Designing a minibinder against a Burkholderiales antitermination protein

A lone cysteine, set in a loop beside a lysine, marked one edge of the binding site on this Burkholderiales antitermination protein. The rest of the site was mostly helical, mixing hydrophobic side chains with polar and basic ones.

Target sequence, possibly one domain of the protein: MARIEWVRQRLENWARWTTQRSEGALGYPKQSAFARLAGRGRRADTVIPIDSVDASLTDDAVQALRWERPHLYLTLVHIYVQGSDIKRTAVKLCKAESTIKAHLEQADQALAMWFRDRARLADEVRQRAAGGFTT

Starting minibinder, 73 residues: SSSLSLLEILALILFEREPRRNRDGRGYIIEALREFDRAYEAAENGGEDAVIAVLDDVLSEDDIRRFERLASA

The structures and the direction of every change in binding came from computation, and none was checked by experiment. Each variant added mutations to the working design, the best binder up to that point.

Variant 1. V54A shortened a valine in the binder's third helix that had no lasting contact with the target. The mutation was computed to be favorable and was kept. The alanine made no lasting contact either, although elsewhere binder L7 met target C94 and binder L12 left target L74. These shifts did not explain the gain.

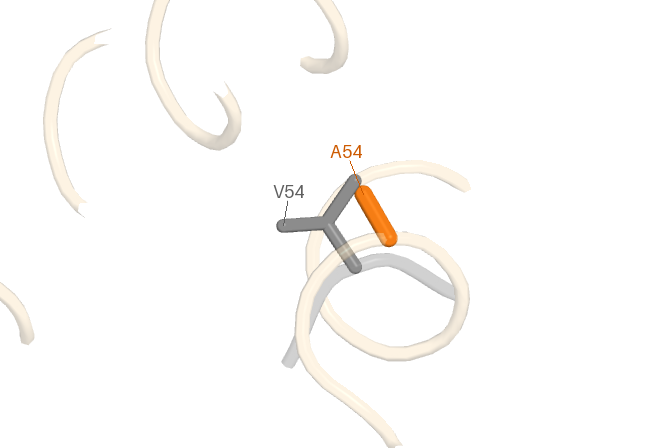
V54A, with the old side chain gray and the new one orange; target residues, blue in close-ups, were too distant to be drawn here. These views use one predicted model apiece and draw its polar contacts as dashes; only those that persist from model to model count as bonds in the text.

Variant 2. P19Y+Y40F changed a first-helix proline lying against target R66 and a second-helix tyrosine resting on target V91 and K92. Computed to be favorable, the pair entered the working design. Binder Y19 only grazed R66, while F40 kept both of the tyrosine's partners, suggesting that the hydroxyl was dispensable. Binder E8 gained a hydrogen bond to target H71, though binder F15 lost its backbone bond to R66. Neither mutation could be credited alone.

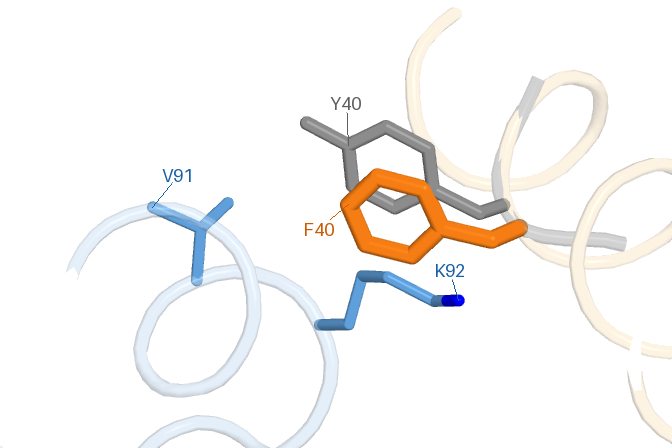
Y40F beside target V91 and K92.

Variant 3. G25A+F36I altered a loop glycine that brushed target D59 and a second-helix phenylalanine nestled against target H78, K92 and L93. The result was computed to be unfavorable. Binder A25 skimmed target W17 and D59, I36 hardly reached H78 and K92, and binder E16 lost its salt bridge to target R66. Isoleucine probably could not fill the ring's space, although stiffening the loop may also have mattered.

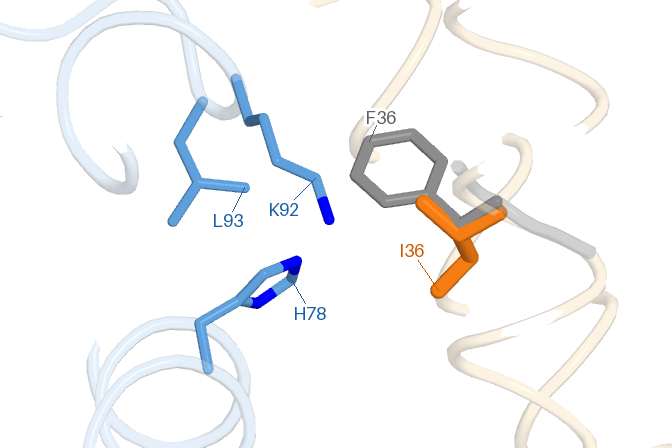
F36I with target H78, K92 and L93.

Variant 4. L4V+R26M replaced two loop residues: a leucine touching target H71, and an arginine lying against target W17 and the similarly charged R21. This combination was computed to be unfavorable. Binder M26 kept both neighbors, but V4 lost contact, and binder E8 lost its hydrogen bond to H71. Any relief from charge repulsion was apparently outweighed, perhaps by the looser fit around H71.

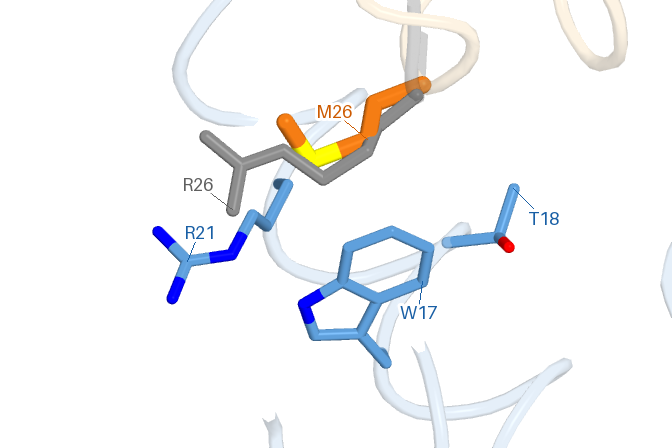
R26M near target W17, T18 and R21.

Variant 5. R26H+Y28R exchanged the arginine beside target W17 and R21, along with a second-helix tyrosine hydrogen-bonded to target Q63. The effect was computed to be strongly unfavorable. Binder H26 stayed against W17 and bonded to target D59, whereas R28 gave up Q63 and merely grazed target S22. Losing the tyrosine's bond was a plausible cause, though the histidine could have contributed.

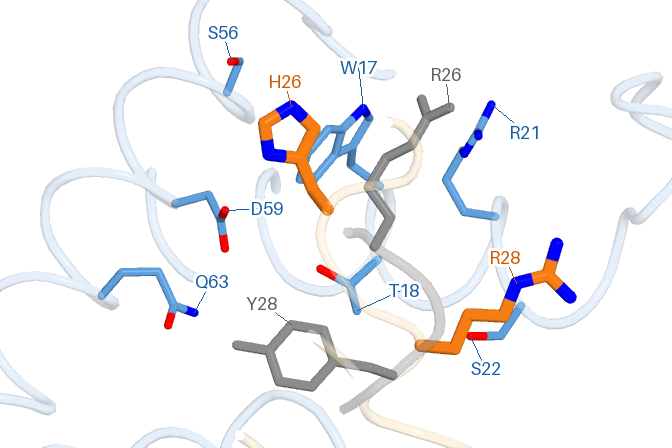
R26H+Y28R among target W17, R21, S22, D59 and Q63.

Variant 6. E16N+R26L removed a first-helix glutamate salt-bridged to target R66 and the arginine next to target W17 and R21. Together they were computed to be unfavorable. Binder N16 hydrogen-bonded to R66, L26 retained the arginine's neighbors, and binder E8 lost its bond to target H71. Trading a charge pair for a neutral bond may have been costly. Alternatively, R26 itself mattered, since all three variants lacking it fared worse, although each carried a second mutation.

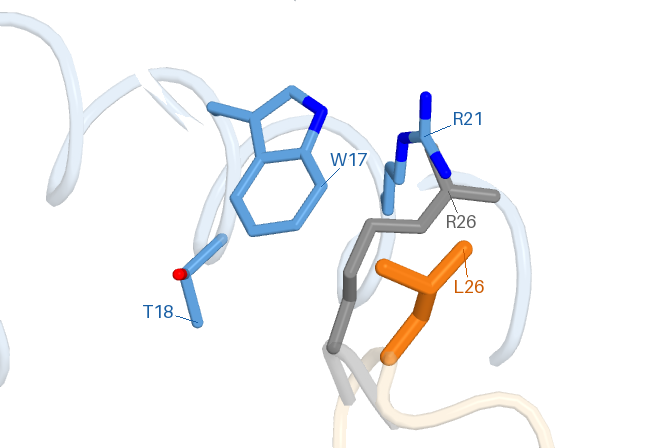
R26L near target W17, T18 and R21.

Variant 7. Y19T+L33I changed a tyrosine at the fringe of target R66 and a second-helix leucine seated among target V77, H78, V81 and Q82. The variant was computed to be strongly unfavorable, and no reliable bound arrangement emerged. Both new side chains branch close to the backbone, which may have strained the helices or spoiled the leucine's close fit.

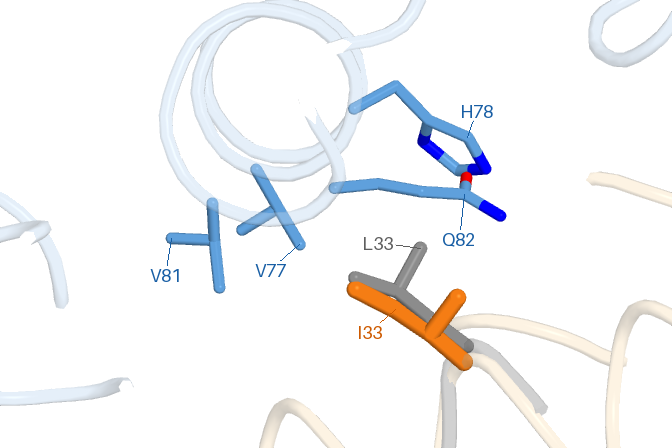
L33I with target V77, H78, V81 and Q82.

Variant 8. E8K reversed the charge of a first-helix glutamate that formed a salt bridge with target K95, bonded to target H71 and lay against target L74 and L93. On its own, it was computed to be strongly unfavorable. The lysine lost those interactions and placed its positive charge near K95. Attraction had probably turned into repulsion.

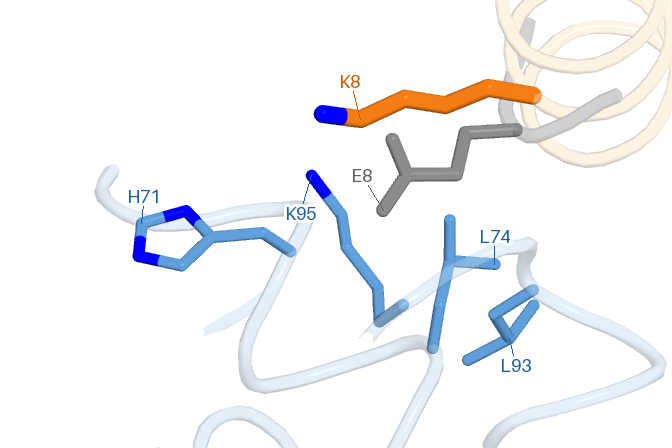
E8K with target H71, L74, L93 and K95.

Variant 9. S2P+L7N replaced a loop serine hydrogen-bonded to target H71 and a first-helix leucine that scarcely met target K92 and C94. The pair was computed to be favorable and was carried forward. Binder P2 had no persistent contact at this stage, but N7 bonded to the backbone of K92 and leaned on target L93. Binder S3 and S5 gained hydrogen bonds to target K95 and L93, respectively, while binder E8 lost its bond to H71. An amide probably suited the exposed target backbone better than leucine did, and proline may have steadied the binder's tail.

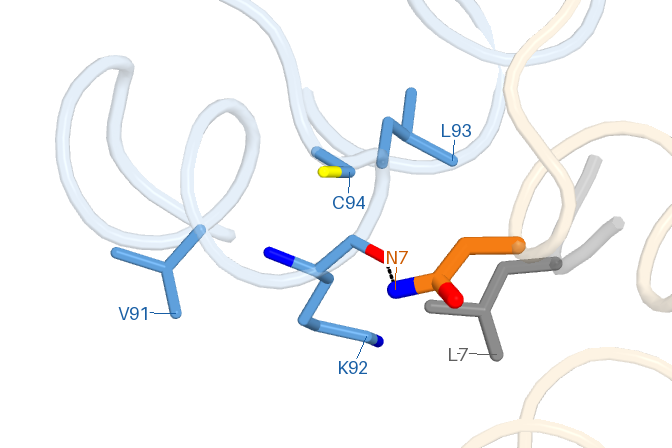
L7N alongside target V91, K92, L93 and C94.

Variant 10. A11R+D37G changed a first-helix alanine touching target L74 and a second-helix aspartate that bonded to target Q82 and paired with the charge of target K92. Computed to be strongly unfavorable, it yielded no trustworthy model of the complex. Arginine may have crowded the interface, while glycine removed the acidic group and could have loosened the helix.

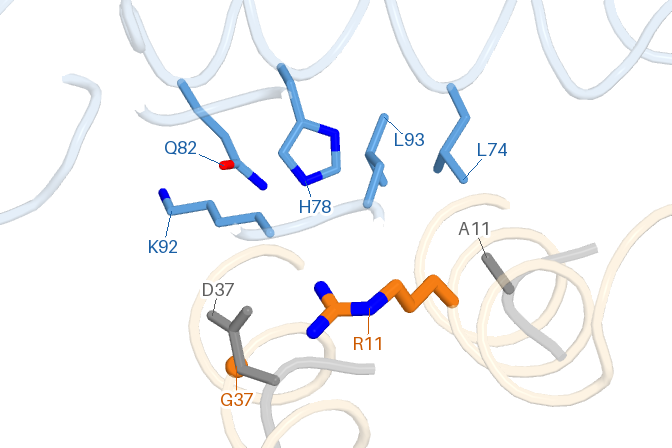
A11R+D37G with target L74, H78, Q82, K92 and L93.

Variant 11. S5E+E16W replaced the loop serine bonded to the backbone of target L93 and a glutamate that by then only brushed target R66. This change was computed to be strongly unfavorable. Binder E5 found no stable partner, W16 only brushed R66 in turn, and binder S3, N7 and E8 lost contacts with target L93 or K95. The small serine had probably helped hold that network together.

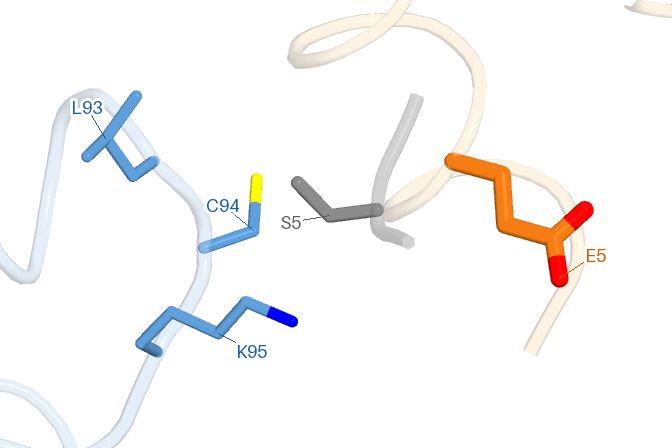
S5E near target L93, C94 and K95.

Variant 12. L4M+L12T exchanged two leucines, one against target H71 and the other, in the first helix, against target P70 and L74. The outcome was computed to be roughly neutral, so the working design stood. Binder M4 lightly touched target P70, H71 and K95, and T12 kept only faint contact with its partners. Close packing at these positions seemed not to be essential.

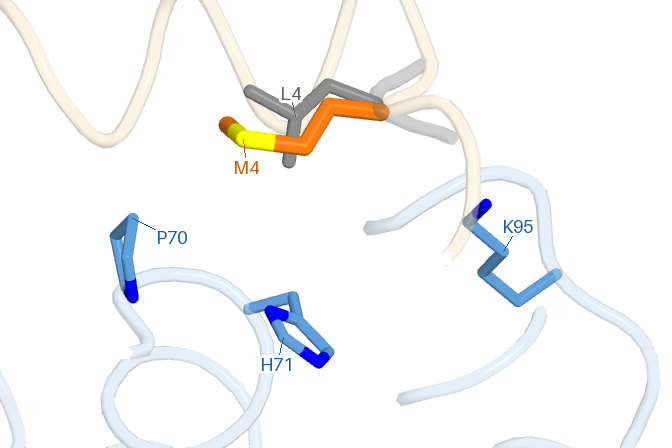
L4M with target P70, H71 and K95.

Variant 13. R23P+E35D altered a loop arginine and a second-helix glutamate, neither in sustained contact with the target. The two were computed to be favorable together and joined the working design. Neither new residue engaged the target, so the contacts offered no explanation, though proline might have restrained the binder's loop.

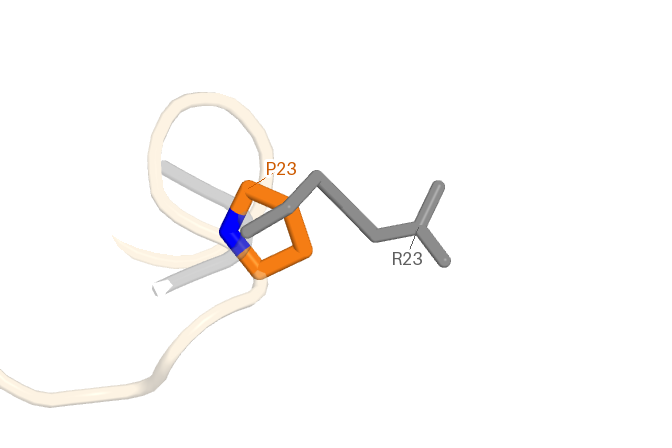
R23P, with no target residue near enough to draw.

Variant 14. S5Y+F15Y changed the serine bonded to the backbone of target L93 and a first-helix phenylalanine lying on target Y73, L74 and V77. The pair was computed to be strongly unfavorable. Binder Y15 kept the same partners, but Y5 only grazed target K95, and binder P2, S3 and L4 lost their hold on target H71 or K95. As in variant 11, losing S5 was the likelier cause, although a hydroxyl at position 15 could also have been costly to bury.

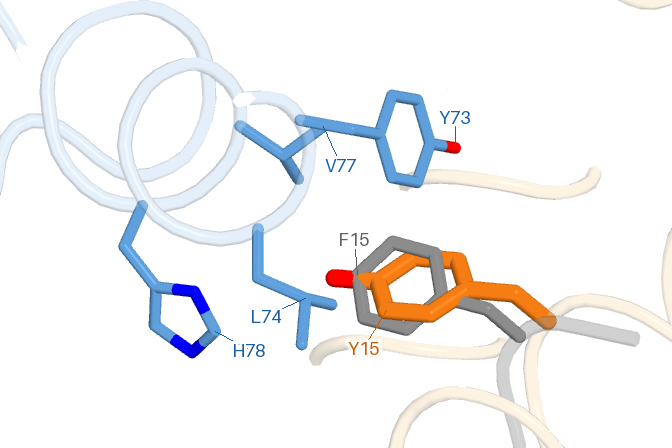
F15Y with target Y73, L74, V77 and H78.

Variant 15. D56R reversed a charge on the third helix, at a position with no regular target contact. It was computed to be essentially neutral and was not kept. The arginine also stayed clear of the target, which probably explained the indifference.

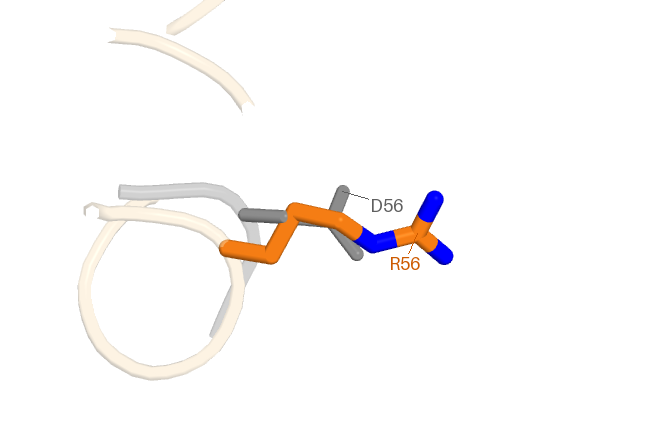
D56R, with no target residue close enough to show.

Variant 16. A11Q lengthened the alanine that sat against target L74. The mutation was computed to be unfavorable. Glutamine formed a hydrogen bond to target H78, but binder F36 came away from that histidine, and binder N7 and E8 lost packing against target L93 and K95. The larger side chain seemed to disturb its neighbors, consistent with the arginine in variant 10.

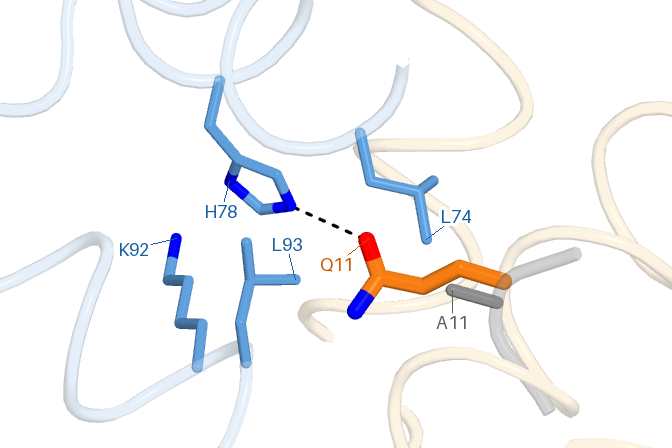
A11Q among target L74, H78, K92 and L93.

Variant 17. E8I+L33A replaced the glutamate that paired with target K95 and touched target L74 and L93, plus the leucine seated among target V77, H78, V81 and Q82. The combination was computed to be strongly unfavorable, and the binder could not be placed with confidence. Losing a salt bridge and a central hydrophobic contact together probably undermined both interface helices.

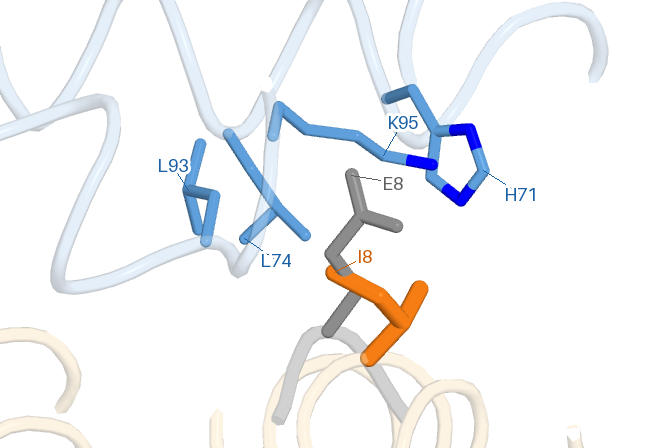
E8I with target H71, L74, L93 and K95.

The best design overall was variant 13, carrying S2P+L7N+P19Y+R23P+E35D+Y40F+V54A. Its predicted binding was far more favorable than that of the start, and its interface was modelled with confidence.

Final sequence: SPSLSLNEILALILFEREYRRNPDGRGYIIEALRDFDRAFEAAENGGEDAVIAALDDVLSEDDIRRFERLASA

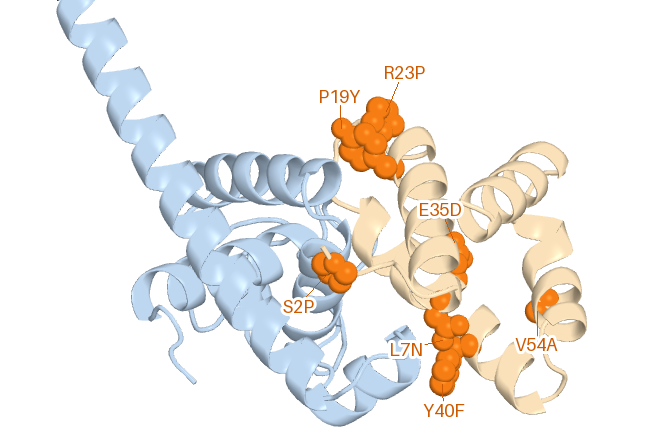
The final complex, with the target pale blue, the binder pale orange and the side chains that differ from the start as orange spheres.

The predictions favored a hydrophobic center, with binder F15, I29 and L33 covering target L74, V77 and V81, a small alanine at position 11, and the rings of F36 and F40 beside target K92. Around it, they favored acidic binder residues at 8 and 37 facing target K95 and K92, and S5 and N7 bonding to the target backbone. Binder R26 and Y28 were best retained near target W17 and Q63. The clearest things to avoid were a positive charge at position 8 and extra bulk at 11. On the less direct evidence of paired mutations, the predictions also discouraged enlarging S5, reshaping L33 and removing the ring of F36.